Reading the interface of a minibinder against MreD

The starting design is a 66-residue minibinder that lays two helices against the largely helical rod shape-determining protein MreD from a Gemmatimonadota bacterium.

Target sequence: MIGRAKEILAYSAVLFIFLYVWQFMQLSTFMGSGRDWIPNPTLSLMATSLVTGLFFDRLMDYTGLSAVKTAMTIGVVRILFYDVFGIMGGTQSASGAIVDIIFTLSLSYTAGKTYERVSRQI

Starting binder sequence: QLYYAMYKFAKKVYLFLRKEEREKERKENGGRSEEEEEEEEEEDERKAPPFARDLMFYLFFWDAAQ

All structures and binding outcomes here are computed, and none is measured.

The binder's second helix supplies most of the interface. Its Tyr58 sits among hydrophobic target side chains, its Asp54 pairs with target Arg58, and its Leu59 and Trp62, along with the terminal Gln66, gather around target Arg78. The first helix runs alongside, reaching from target Phe81 to target Leu65. Each mutant is built from and compared with the reference, meaning the best design so far.

1. Is changing binder Met56 to Leu expected to enhance or reduce affinity? It is expected to do neither. Methionine, in the second helix, rests against target Phe81, while leucine only grazes that ring. Close contact here seems dispensable, and the starting design remains the reference.

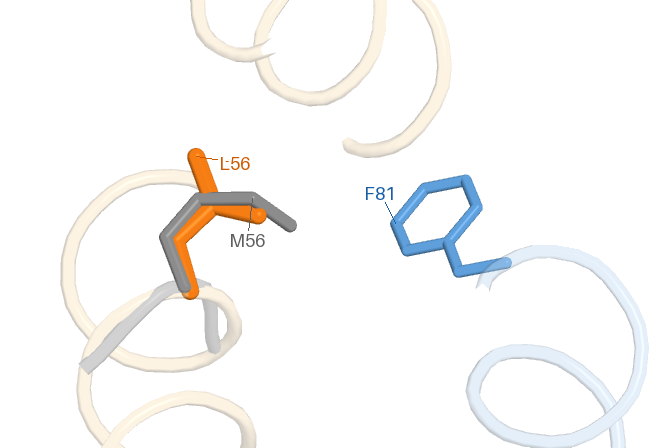
Binder Met56 to Leu beside target Phe81, with the old side chain in gray, the new one in orange and the target in blue. Here and below, any dashes link polar atoms that lie close in one sampled model; a bond that most other predictions lack is treated as absent in the text.

2. Does Tyr58 to Gly make this a better or a worse binder? A worse one, by prediction, so tyrosine stays. It hydrogen-bonds to target Tyr11 and nestles among target Thr52, Phe55, Phe56, Leu59 and Ile74. The mutant cannot be placed reliably on the target, but glycine would plausibly leave this pocket empty and loosen the helix.

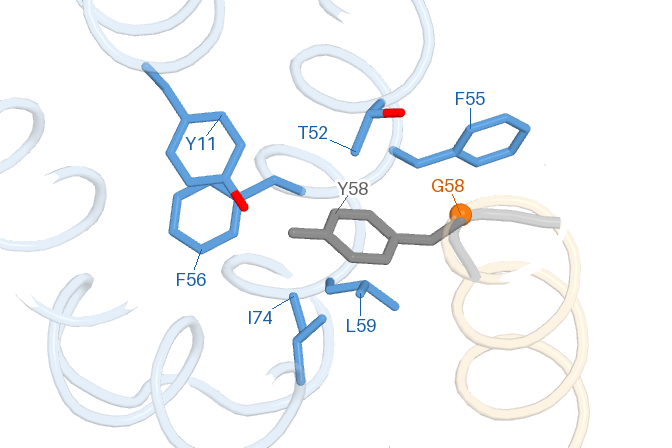
Binder Tyr58 to Gly, with target Tyr11, Thr52, Phe55, Phe56, Leu59 and Ile74.

3. What happens to affinity when Phe9 to Ile, Tyr14 to Leu and Asp54 to Val enter the binder together? Predicted affinity falls, and the set is dropped. In the reference, binder Phe9 lies against target Leu80 and Phe81, and binder Tyr14 hydrogen-bonds to the backbone of target Tyr62. Binder Asp54 bonds to that tyrosine's side chain and forms a salt bridge with target Arg58. Leucine and valine cannot supply these polar links, but the mutant's placement is uncertain and no single substitution can be blamed.

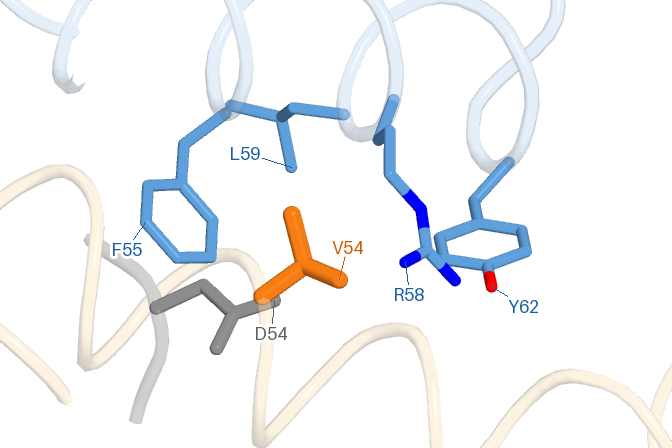
Binder Asp54 to Val, with target Phe55, Arg58, Leu59 and Tyr62.

4. Should binder Phe9 to Val, on its own, strengthen or weaken binding? Neither is expected, and the reference stands. The smaller side chain loses target Leu80 but still reaches target Phe81, suggesting that this first-helix position can manage without an aromatic ring.

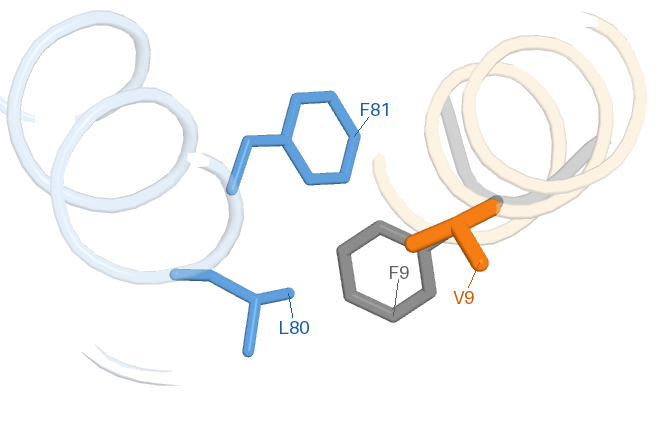
Binder Phe9 to Val, with target Leu80 and Phe81.

5. Would you judge the binder better or worse with its Leu59 changed to Arg? It is predicted to be worse, so leucine stays. Leucine lies against target Arg78, Phe81 and Tyr82. No dependable bound arrangement emerges for the mutant, though a likely difficulty is the new positive charge beside the target's own arginine.

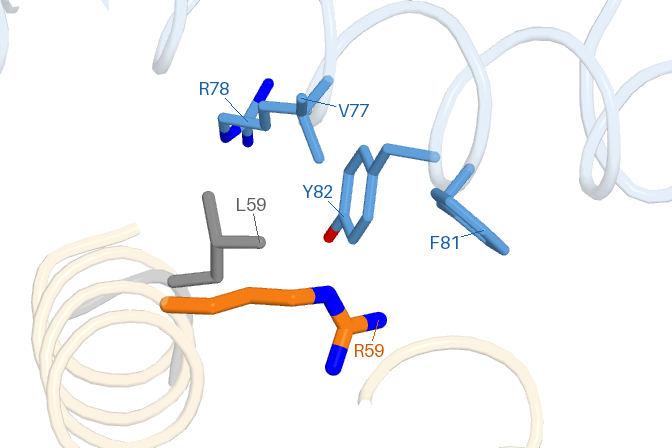
Binder Leu59 to Arg, with target Val77, Arg78, Phe81 and Tyr82.

6. How does affinity respond to Lys47 to Met, Met56 to Asn and Leu59 to Phe in the binder's second helix? Modelled affinity holds steady, and none is kept. Met47 settles against target Tyr62, which lysine only brushed, while Asn56 gives up target Phe81. Phe59 stays against target Arg78 but trades target Phe81 and Tyr82 for Ile74 and Val77. Elsewhere, binder Asp63 gains a hydrogen bond to target Tyr82, and contacts with target Thr104 and Trp22 disappear. Gains and losses may cancel, but in this company position 59 accepts another hydrophobic residue.

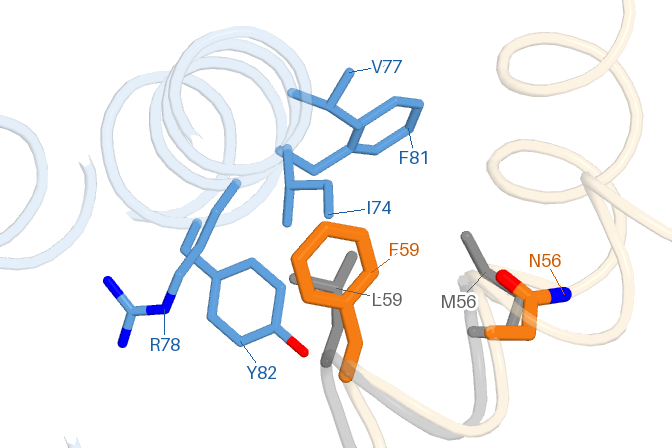
Binder Leu59 to Phe and Met56 to Asn, with target Ile74, Val77, Arg78, Phe81 and Tyr82.

7. Are binder Glu21 to Ser, Leu55 to Phe and Phe61 to Ile together affinity-enhancing or affinity-reducing? They are expected to be neither, and are left behind. Ser21 lets go of target Leu65, and Ile61 keeps target Phe55 but loses Thr48 and Val51. The new ring at binder position 55 adds target Val77 to the contacts leucine made, and binder Gln66 gains hydrogen bonds to target Trp22 and Asp100. These additions may offset what the smaller side chains surrender.

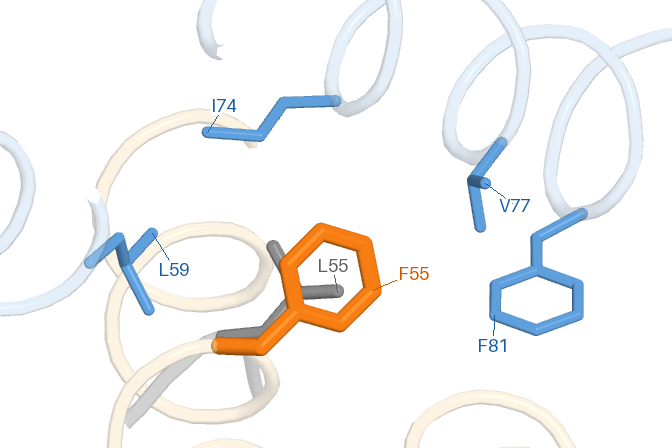
Binder Leu55 to Phe, with target Leu59, Ile74, Val77 and Phe81.

8. Does Val13 to Thr yield a better or a worse binder? Neither; predicted binding stays comparable, and the reference is unchanged. Valine, in the first helix, leans on target Val77, whereas the similarly sized but more polar threonine only skims target Thr73 and Val77. Binder Leu2 also picks up target Phe85, so the loss is perhaps minor or compensated.

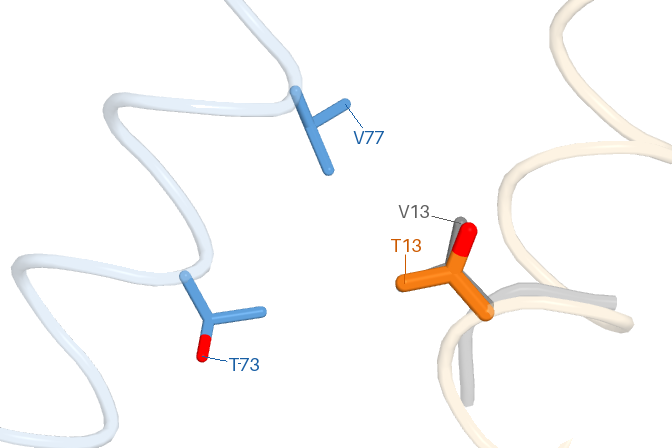
Binder Val13 to Thr, with target Thr73 and Val77.

9. What becomes of affinity when binder Phe57 changes to Met? Computed affinity stays about level, so phenylalanine remains. Both side chains reach from the second helix to target Phe55, which suggests that a flexible hydrophobic chain covers this spot about as well as a ring.

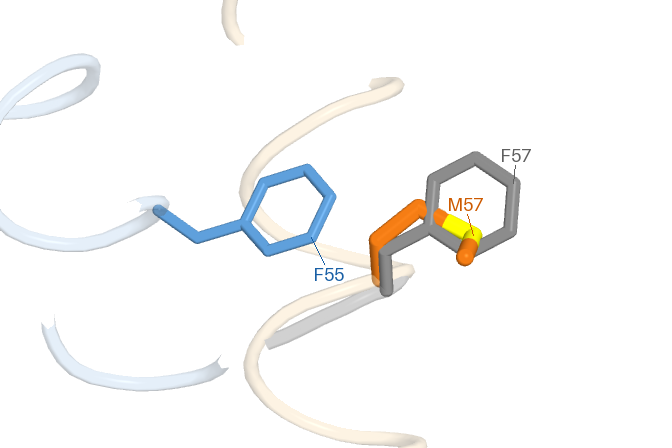
Binder Phe57 to Met, with target Phe55.

10. Is binder Asp63 to Gln expected to enhance or reduce affinity? It is expected to enhance it, and this mutant becomes the reference. Near the end of the second helix, aspartate hardly reaches target Tyr82. The longer, neutral glutamine lies against that ring and hydrogen-bonds to target Arg78. The backbones of binder Ala64 and Gln66 also gain hydrogen bonds to target Arg35 and Trp22, respectively, and the Gln66 side chain bonds to target Asp100. Better anchoring of the binder's end appears to outweigh the contacts lost by its Leu59 and Ala65.

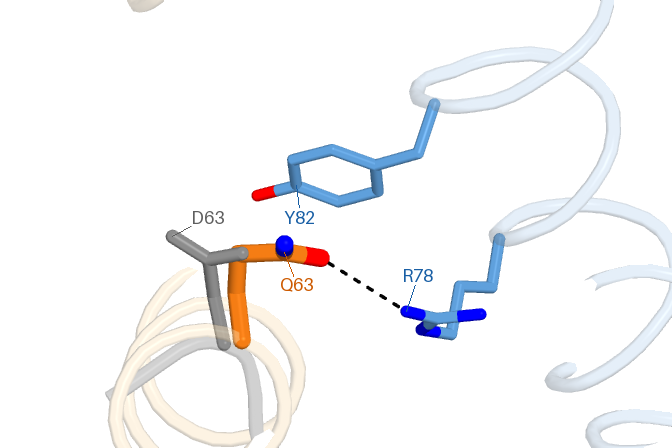
Binder Asp63 to Gln, with target Arg78 and Tyr82.

11. Is the binder better or worse after Leu17 to Tyr in its first helix? It is predicted to be far worse, and leucine is retained. In the reference, leucine touches target Thr63 and Leu65. Tyrosine meets target Thr73 instead, and the distant bond between binder Ala64 and target Arg35 disappears. The bulkier ring may shift how the binder sits, although the contacts alone do not explain so large a drop.

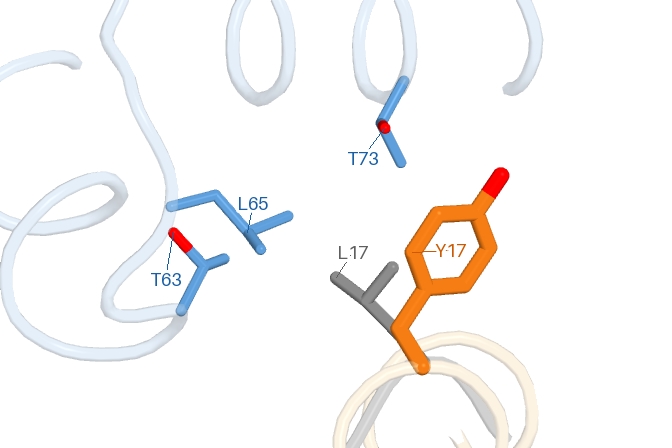
Binder Leu17 to Tyr, with target Thr63, Leu65 and Thr73.

12. What happens to affinity when Trp62 to Glu is introduced into the binder? Predicted affinity falls sharply, so tryptophan stays. Its broad ring spans target Arg78, Thr104 and Leu107. Glutamate forms a salt bridge with that arginine but abandons the threonine and leucine, and binder Gln63 loses its own bond to the arginine. A charge pair seems a poor exchange for the ring's nonpolar coverage.

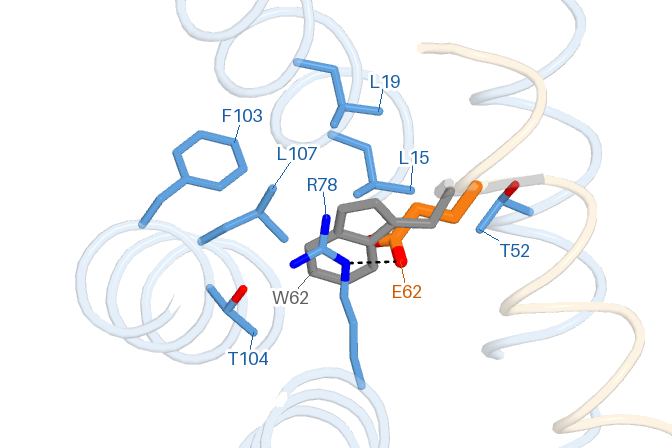
Binder Trp62 to Glu, with target residues including Arg78, Phe103, Thr104 and Leu107.

13. Should binder Met6 to Gln raise or lower affinity? It is expected to raise it, and Gln6 joins Gln63 in the new reference. Both the old and new side chains, early in the first helix, rest on target Phe81. Glutamine is more polar, but it makes no new hydrogen bond to the target, and the contacts leave the gain unexplained.

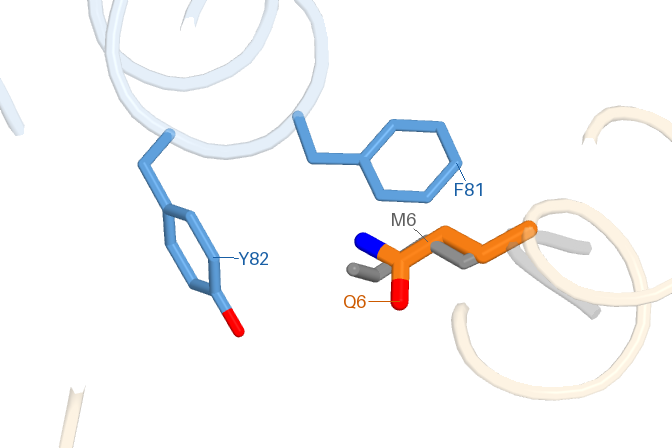
Binder Met6 to Gln, with target Phe81 and Tyr82.

14. Do Pro50 to Gly, Tyr58 to His and Phe61 to Leu make a better or a worse binder? Neither; it is modelled as comparable, and the set is not adopted. Gly50 retains little of proline's contact with target Tyr62. His58 preserves the hydrogen bond to target Tyr11 and most of the pocket contacts, while Leu61 keeps target Thr48 and Val51 and exchanges Phe55 for Thr52. These smaller residues apparently cover enough of the same surface.

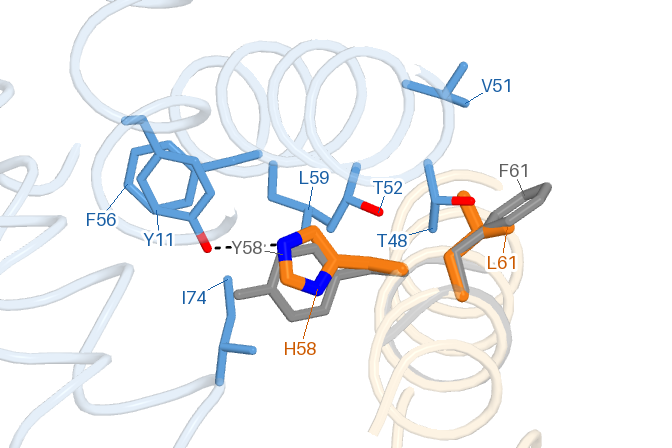
Binder Tyr58 to His and Phe61 to Leu, with target residues including Tyr11, Thr48, Val51 and Thr52.

15. Where does affinity go with binder Tyr58 to His alone? It is predicted to hold steady, and the reference keeps tyrosine. Histidine no longer presses against target Tyr11, yet still hydrogen-bonds to it and touches target Thr52, Phe55, Phe56, Leu59 and Ile74. Set beside the glycine result, this suggests that the pocket suits a ring with a hydrogen-bonding group.

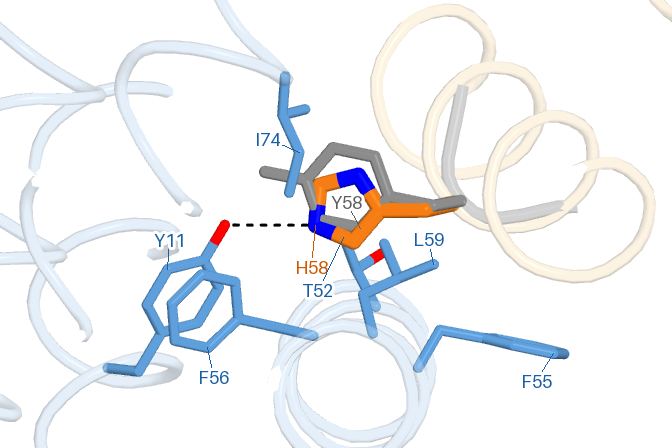
Binder Tyr58 to His, with target Tyr11, Thr52, Phe55, Phe56, Leu59 and Ile74.

16. Is Gln66 to Leu, at the binder's tip, likely to enhance or reduce affinity? It is expected to reduce it greatly, so glutamine remains. Leucine still touches target Leu19 and Trp22 but loses Phe103, along with the hydrogen bonds to target Arg78, Asp100 and Trp22. Binder Ala64 also releases target Arg35. Glutamine's amide can both donate and accept hydrogen bonds, which probably suits the oppositely charged target residues here in a way a hydrocarbon cannot.

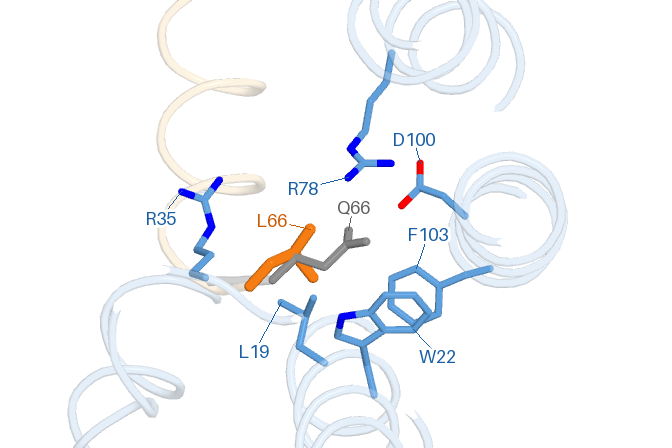
Binder Gln66 to Leu, with target Leu19, Trp22, Arg35, Arg78, Asp100 and Phe103.

17. Would you expect a better or a worse binder from Leu2 to Pro, Val13 to Leu and Tyr58 to His together? The prediction is a better binder, and all three are carried forward. Binder position 2 has no lasting target contact before or after, position 13 still only grazes target Thr73 and Val77, and His58 sits much as it did alone. Binder Arg18 gains contact with target Thr63, while binder Leu17 leaves target Thr63 and Leu65, and binder Glu21 also leaves that leucine. Since histidine alone made little difference, the gain presumably involves the other substitutions or the combination, but the contacts do not reveal how.

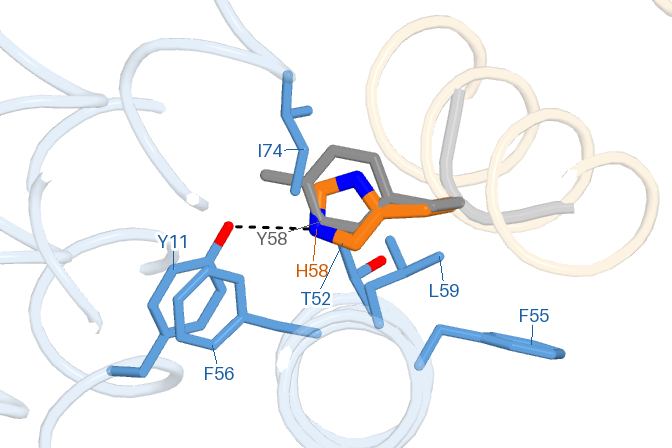
Binder Tyr58 to His, shown among target Tyr11, Thr52, Phe55, Phe56, Leu59 and Ile74.

This last mutant is the best design overall, carrying Leu2 to Pro, Met6 to Gln, Val13 to Leu, Tyr58 to His and Asp63 to Gln. It is predicted to bind far better than the start, and its interface is modelled with confidence.

Final binder sequence: QPYYAQYKFAKKLYLFLRKEEREKERKENGGRSEEEEEEEEEEDERKAPPFARDLMFHLFFWQAAQ

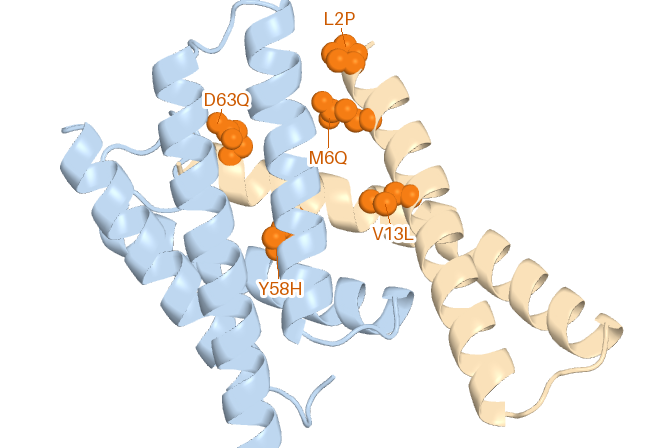
The whole final complex, with the target in pale blue, the binder in pale orange and the side chains that differ from the start as orange spheres.

Against MreD, the predictions favor a hydrophobic second helix ending in well-placed polar groups. Binder position 58 suits tyrosine or histidine, filling the pocket and bonding to target Tyr11. Around target Arg78, they favor a hydrophobic binder residue at 59, tryptophan at 62 and glutamines at 63 and 66, the last also reaching target Asp100. In the first helix they prefer glutamine to methionine at 6 and leucine to tyrosine at 17. Binder Tyr14 and Asp54 seem worth preserving, and Pro2 and Leu13 worth including, though each was changed only as part of a group.

Binder positions 9, 56 and 57 appear tolerant of other hydrophobic side chains, as do 55 and 61 within the combinations tried. The predictions argue against emptying the pocket at 58, placing a positive charge at 59, trading the ring at 62 for a salt bridge, or replacing the amide at 66 with a purely nonpolar side chain.